# Shaping an antibody Fv against 5-hydroxyisourate hydrolase

The target, 5-hydroxyisourate hydrolase: MSAARSPITTHVLDVAEGRPAAGVAVRLERAMGGGFAPLASGVTDADGRCSTLLAPDHALEAGVYRISFDVGAYQTGFYPSVSIDFRVEATDEHYHVPLLLSPYGYSTYRGS

The starting antibody Fv: VH: EVQLVESGGGLIQPGGSLRLSCVVSGFTVSLFGMSWIRQAPGKGLEWVSVIGVKGGTDYADSVKGRFTISRDSSQNTLYLQMNSLRAEDTAVYYCARIAFALDAWGQGTLVTVSS VL: DIQMTQSPSPLSASVGDRVTITCQASQDIGTYLNWYQQKPGKAPKLLIHDATSLEAGVPSRFSGSGSGTDFTFTISSLQPEDIATYYCQQRLSTRMTFGGGTKVEIK

In silico complex, binder last:
Amino acid sequence: MSAARSPITTHVLDVAEGRPAAGVAVRLERAMGGGFAPLASGVTDADGRCSTLLAPDHALEAGVYRISFDVGAYQTGFYPSVSIDFRVEATDEHYHVPLLLSPYGYSTYRGS
Amino acid sequence: EVQLVESGGGLIQPGGSLRLSCVVSGFTVSLFGMSWIRQAPGKGLEWVSVIGVKGGTDYADSVKGRFTISRDSSQNTLYLQMNSLRAEDTAVYYCARIAFALDAWGQGTLVTVSS
Amino acid sequence: DIQMTQSPSPLSASVGDRVTITCQASQDIGTYLNWYQQKPGKAPKLLIHDATSLEAGVPSRFSGSGSGTDFTFTISSLQPEDIATYYCQQRLSTRMTFGGGTKVEIK
């Protein structure tokens, strides 16, 4: 039925092709001790989603998180990678941080 | 468990051809960038070629025009076609997966080019 | 292509010593630099990505620092199992170039 999902998820769209970007490596980190510590990694599926980065019952901690995308291995071009820092304050909410990817541009936002 | 296994190496004369294979398991070859890296006996690592998820390729200048990287998703296999081989192509050839870095490597296959 | 210059090579040290390896890029590569360990007769293994980030399961005695053109890899207390050749590698470009390697030997 519906699968339990990570409290932090992403979705990558390939804007140039007008479709989900499958095969984008993703890394999730949290700011700790003056740097970023690894939390999870994955690869986008056929729908361009990475919905299982953290366990569904993972207790989020407030702080700064970093989600990174290996777009260079995906489309080999202008961007070697993309990293997005975002704040988690409400630890009982879901955080969806998608990437709209073009060869020479990208956008992100907080989705649902 | 992620595994990469190279094969197809051997002894070949200059000017000859070989095709190396890298069978992967624990992941789908077409969902990652993949690379070939070589190491001549007693020497350092040298990048050879890359294929991206969308199929874009690139090659080191020393092999461009002679080597072709490709993959077959149905066989979960990466290939390196090596033509017009030269003595300086003698090396252990590794395949590796790209996820921000070369995060998984095979154990290599030896190619020896000598007359 | 982006050239990567490693030093020293080779390097001899005693167990327990702090070992430092440097890597210099021919142009600014930001933090797009990785470090690999290759033990004799084995395939290389990724230790550090993005200049400073340890791979999961890598012992904390390994660390990396730097950005731009100058990078440092450190083993805080050399262990016998750390005998290996260490390579830096830039990943700013898809034409991923390696340093020449630093062979670390005991005494």

The site combined several kinds of surface. Strands supplied A25, V26, R27, V43 and S68, with the acidic D70 close by. A short helical stretch contributed G72, A73 and Y74, followed by a loop carrying Q75, T76, P80 and S81. Two more acidic residues, D14 and E17, formed a negatively charged patch.

Binder residues carry the prefix H: for the heavy chain or L: for the light chain, and target residues have no prefix. Numbering runs sequentially along each chain and follows no antibody convention. Every structure and every effect on binding described here was computed, not measured.

## 1. H:G33→I

The calculation strongly disfavored H:G33→I relative to the starting design. In CDR-H1, the original glycine only grazed A73 on the target's helix. With isoleucine there, the complex could not be modelled reliably.

Glycine has no side chain, so it can sit where two surfaces leave almost no gap. A branched residue probably needed more room than this spot offered.

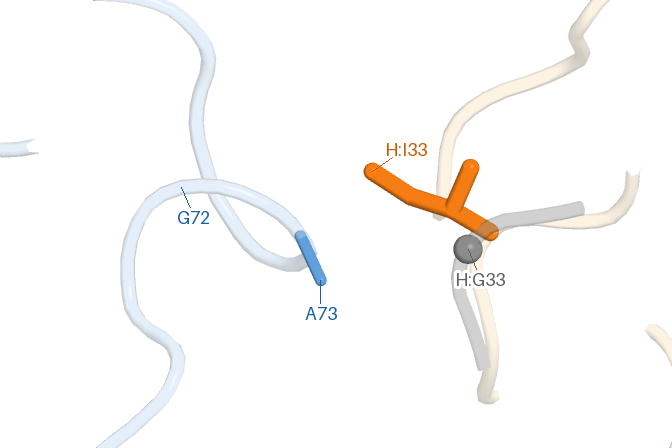
H:G33→I beside target G72 and A73, with the old residue in gray, the new one in orange and the target's residues in blue. Throughout, dashed lines are the polar contacts of just the one model drawn; some don't hold up in repeat predictions, and the text doesn't count them.

## 2. L:D50→I + L:R91→S

The double substitution L:D50→I + L:R91→S was disfavored. L:D50, in CDR-L2, had formed a salt bridge with R27, and L:R91, in CDR-L3, had formed another with D70. Neither replacement kept a consistent contact with the target.

Isoleucine and serine are both uncharged, so neither could reproduce the pairing of opposite charges. Because they arrived together, this mutant could not show whether both bridges mattered or only one.

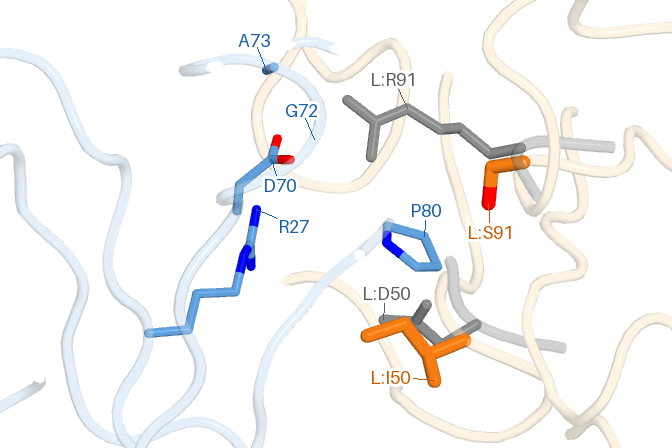
L:D50→I and L:R91→S, shown with target R27, D70, G72, A73 and P80.

## 3. H:V53→M

H:V53→M was disfavored by a wide margin. This CDR-H2 valine had rested against G23 and Y74 while its backbone hydrogen-bonded to the backbone of A73. The methionine mutant gave no trustworthy binding arrangement.

Both residues are hydrophobic, but valine is short and branched whereas methionine is long and flexible. A backbone hydrogen bond requires a close approach, and the longer side chain may have prevented it.

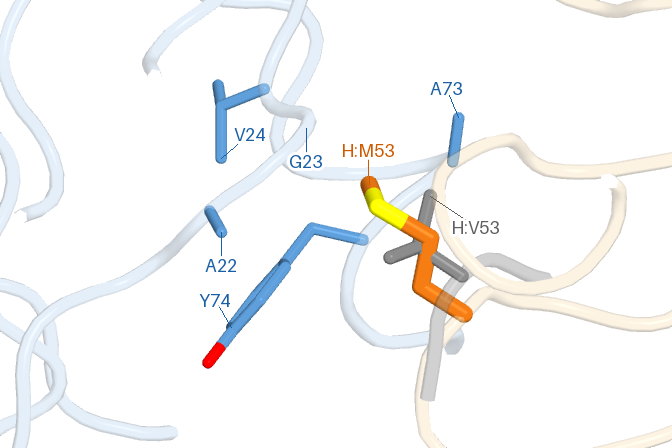
H:V53→M near target A22, G23, V24, A73 and Y74.

## 4. H:F100→D

With H:F100→D, the calculation again strongly disfavored the mutant. The phenylalanine in CDR-H3 had lain across A25, V26, R27, S68, F69 and D70, and its backbone made a hydrogen bond to D70. Once it became aspartate, the Fv could not be placed with any certainty.

A flat aromatic ring is well suited to covering a strand surface. Aspartate offers little nonpolar area, and although R27 might seem an attractive partner, the new charge would also have been near D70. Losing the ring's coverage was probably a large part of the cost.

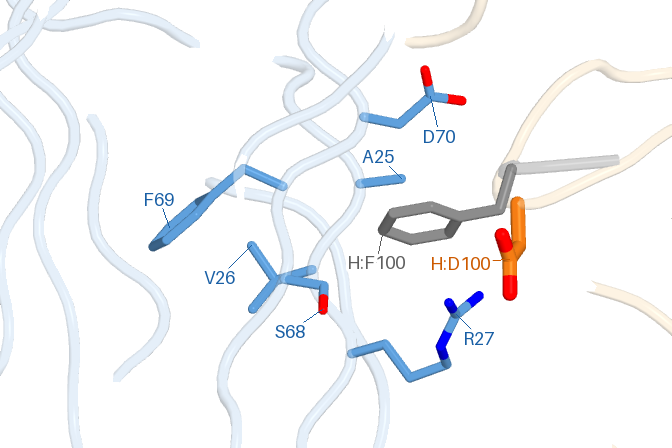
H:F100→D with target A25, V26, R27, S68, F69 and D70, the mutant overlaid on the earlier design's pose.

## 5. H:A99→T + L:R91→L

The pair H:A99→T + L:R91→L was heavily disfavored. H:A99 had made only light contact with A25 and D70, while L:R91 had been salt-bridged to D70. No dependable complex emerged for the mutant.

Threonine added a branch right beside H:F100, and leucine put a nonpolar group where a charge had met D70. Either could have disturbed this region, and their effects could not be separated.

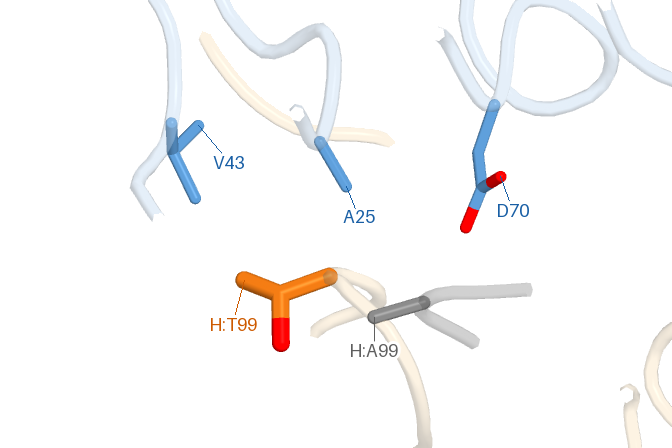
H:A99→T with target A25, V43 and D70.

## 6. L:Y32→W

The calculation disfavored L:Y32→W. The CDR-L1 tyrosine had leaned on P80 and hydrogen-bonded to S81. Tryptophan touched both residues but made no such bond. Elsewhere, L:L92 gained contact with P80 and L:T94 lost contact with T76.

Aromatic rings sit well against proline, and both side chains managed that here. Tyrosine's hydroxyl probably made it the better match for the neighboring serine, though the rearranged CDR-L3 contacts may also have contributed.

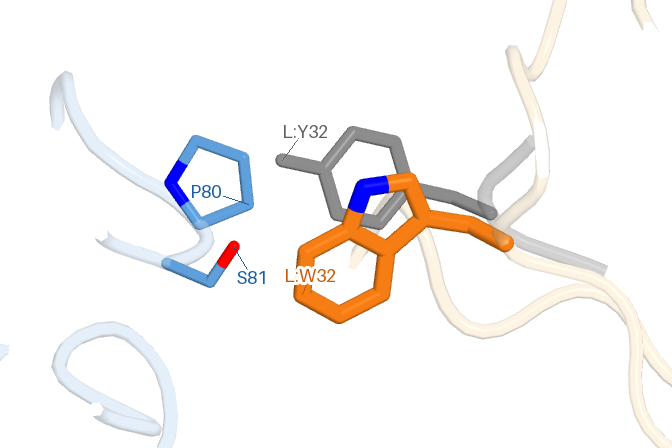
L:Y32→W next to target P80 and S81.

## 7. H:T28→D + L:R91→N

H:T28→D + L:R91→N was favored by the calculation and became the best design so far. Position H:28, in CDR-H1, had no persistent target contact as either threonine or aspartate. At L:91, the salt bridge to D70 disappeared, and the asparagine only brushed P80.

The contacts did not explain the gain, and neither substitution was tested alone. The mutant did show that the bridge to D70 was dispensable in this combination. That suggested, without proving it, that the losses in mutants 2 and 5 involved the accompanying substitutions or the particular residue chosen for L:91. Both new substitutions were carried forward.

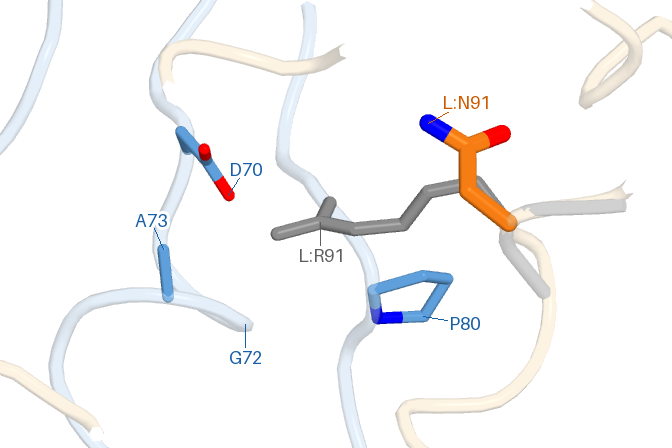
L:R91→N with target D70, G72, A73 and P80.

## 8. H:G56→S + H:F100→S

Compared with the new best design so far, H:G56→S + H:F100→S was strongly disfavored. H:G56, in CDR-H2, had just reached T76, while H:F100 had still covered the surface around A25 and F69. The calculation found no convincing placement for the double mutant.

Serine is far too small to replace a phenyl ring, and the result resembled that of aspartate at H:100. Loss of the ring was therefore a plausible cause, although a contribution from H:G56→S could not be excluded.

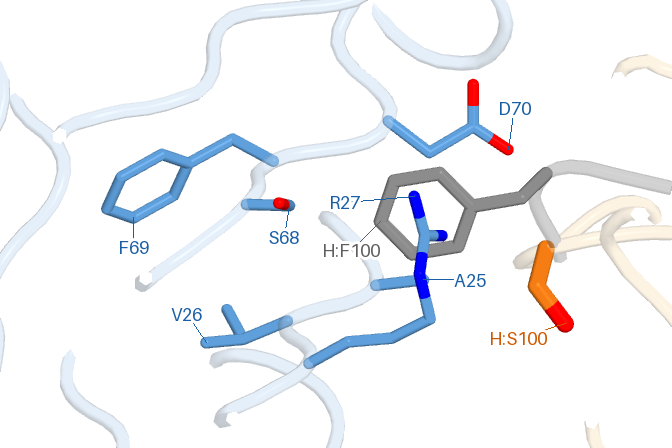
H:F100→S with target A25, V26, R27, S68, F69 and D70.

## 9. H:G56→N

On its own, H:G56→N was disfavored. Where glycine had only skimmed T76, asparagine lay against Q75 and T76 and formed a hydrogen bond with T76.

The added contacts did not account for the worse result. Glycine can adopt backbone shapes that are costly for other residues, which may have mattered in this loop. A new hydrogen bond on an exposed surface also has to compete with water, so it need not bring a net gain.

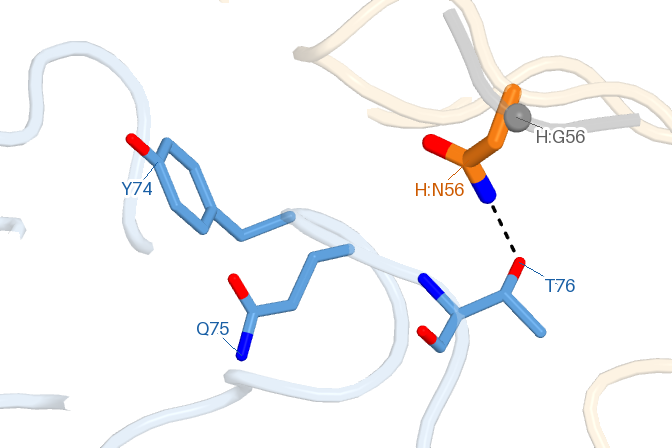
H:G56→N alongside target Y74, Q75 and T76.

## 10. H:K54→N + H:F100→V

The calculation disfavored H:K54→N + H:F100→V. In CDR-H2, H:K54 had formed salt bridges with D14 and E17. Asparagine lost these but kept the backbone hydrogen bond to Y74 and the contacts with Y74 and Q75. Valine at H:100 gave up the ring's broad footprint and the bond to D70, making a backbone hydrogen bond to R27 instead.

The Fv also shifted on the target. H:L31 traded its packing against G23 for a backbone hydrogen bond to that residue and a contact with A46. H:V53 moved from G23 to A22, and H:I98 left A73. These new contacts apparently did not make up for the lost charge pairing and aromatic coverage, whose separate costs remained unknown.

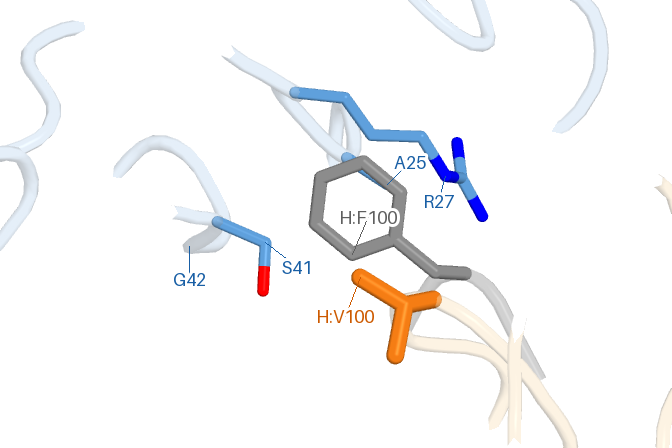
H:F100→V with target A25, R27, S41 and G42, the previous binder overlaid on the new pose.

## 11. H:A99→P

H:A99→P was disfavored as well. Alanine and proline made the same glancing contacts with A25, R27 and D70, so the contacts offered no explanation.

Proline restricts the backbone and removes its amide hydrogen. It may have strained the part of CDR-H3 that presented H:F100 to the target.

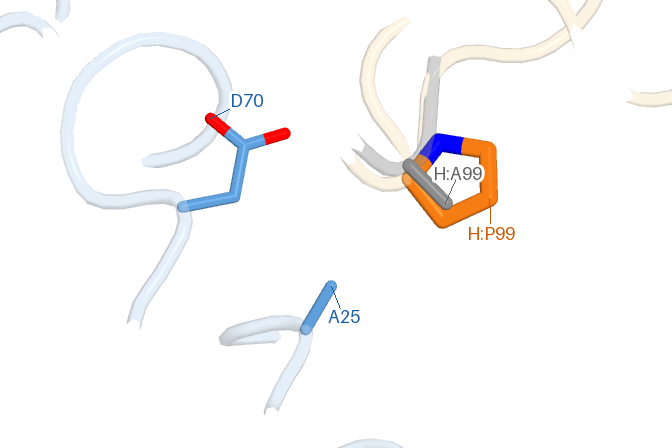
H:A99→P near target A25 and D70.

## 12. H:G56→N + H:F100→W

Combining H:G56→N + H:F100→W gave a mutant that the calculation sharply disfavored. No reliable complex was obtained, so nothing could be seen to replace the glycine's light touch on T76 or the phenylalanine's extensive contacts.

H:G56→N alone had caused a smaller setback in the same design, which pointed to tryptophan, or its combination with asparagine, as the source of the extra damage. Being aromatic was evidently not enough, and the larger double ring may not have fitted the space that phenylalanine occupied.

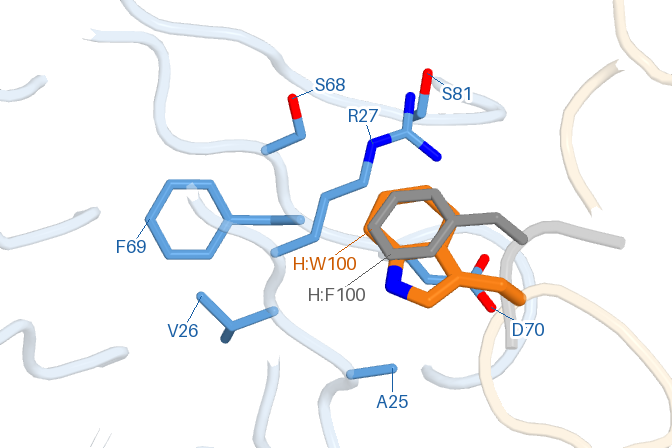
H:F100→W with target A25, V26, R27, S68, F69, D70 and S81.

## 13. H:G33→L

H:G33→L was strongly disfavored by the calculation. The glycine had again been in faint contact with A73, and the leucine mutant could not be positioned convincingly.

Leucine branches farther from the backbone than isoleucine does, yet it fared similarly. Together, the two results suggested that bulk itself was the problem at H:33.

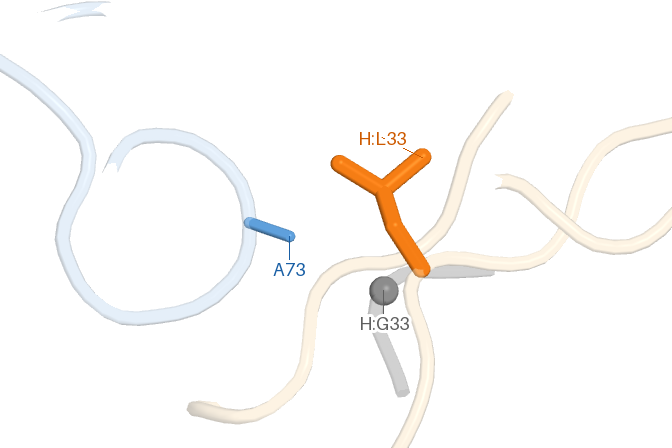
H:G33→L beside target A73.

## 14. H:G52→L

The calculation favored H:G52→L, making it the best design so far. This CDR-H2 glycine had made only marginal contact with A73, Y74 and T76. Leucine settled against A73, Q75 and T76.

Its side chain probably filled an open space at the end of the helix, where the methyl groups of alanine and threonine and the carbon chain of glutamine offer nonpolar surface. The contrast with H:33 is useful: both glycines lightly touched A73, but only this one appeared to have room for leucine. The substitution was kept.

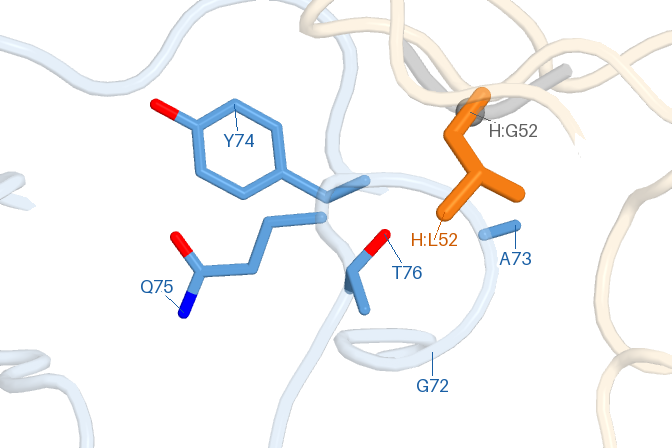
H:G52→L with target G72, A73, Y74, Q75 and T76.

## 15. H:K54→V

H:K54→V was disfavored against the design carrying H:L52. Valine preserved the backbone hydrogen bond to Y74 and still touched Y74 and Q75. It lost the lysine's salt bridges to D14 and E17, along with a hydrogen bond to Q75.

Asparagine had dropped the same bridges in mutant 10, but here the substitution stood alone. The likely lesson was that this position benefits from a long, positively charged side chain that can reach the acidic patch.

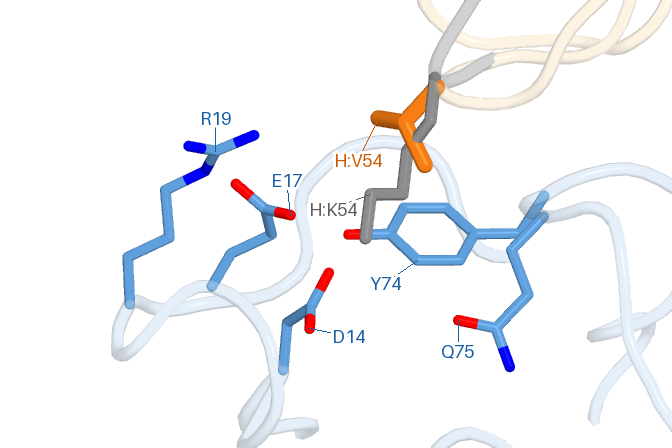
H:K54→V with target D14, E17, R19, Y74 and Q75.

## What this target wants from a binder

The best design overall was mutant 14, which carried H:T28→D + H:G52→L + L:R91→N. The calculation strongly favored it over the starting design and modelled its interface with confidence.

Its sequence: VH: EVQLVESGGGLIQPGGSLRLSCVVSGFDVSLFGMSWIRQAPGKGLEWVSVILVKGGTDYADSVKGRFTISRDSSQNTLYLQMNSLRAEDTAVYYCARIAFALDAWGQGTLVTVSS VL: DIQMTQSPSPLSASVGDRVTITCQASQDIGTYLNWYQQKPGKAPKLLIHDATSLEAGVPSRFSGSGSGTDFTFTISSLQPEDIATYYCQQNLSTRMTFGGGTKVEIK

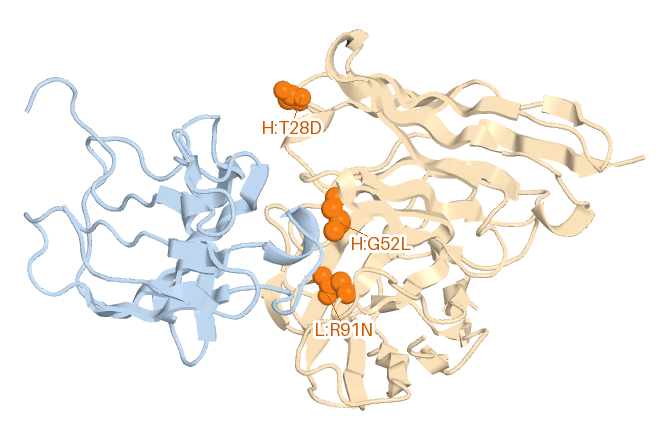
The whole final complex, with the target in pale blue, the binder in pale orange and the side chains that differ from the start as orange spheres.

The predictions favored a heavy chain that matched both the strands and the helix. Phenylalanine at H:100 covered the strand surface around A25, R27 and F69. In CDR-H2, leucine at H:52 lay against A73, Q75 and T76, compact valine at H:53 accompanied backbone bonds to the helix, and lysine at H:54 paired with D14 and E17. H:L31, H:F32 and H:I98 added nonpolar contacts, though they were never varied.

On the light chain, the predictions preferred tyrosine to tryptophan at L:32, against P80 and S81. R27 was held by L:H49 and the acidic L:D50, whose individual importance was not isolated. Asparagine at L:91 and aspartate at H:28 were favored as a pair, with no salt bridge to D70 required.

The predictions argued against bulk at H:33, a longer side chain at H:53, loss of the positive charge at H:54, asparagine at H:56 and proline at H:99. Every mutant that replaced H:F100 was also disfavored. Added size was favored only at H:52, where the target seemed to leave space for it.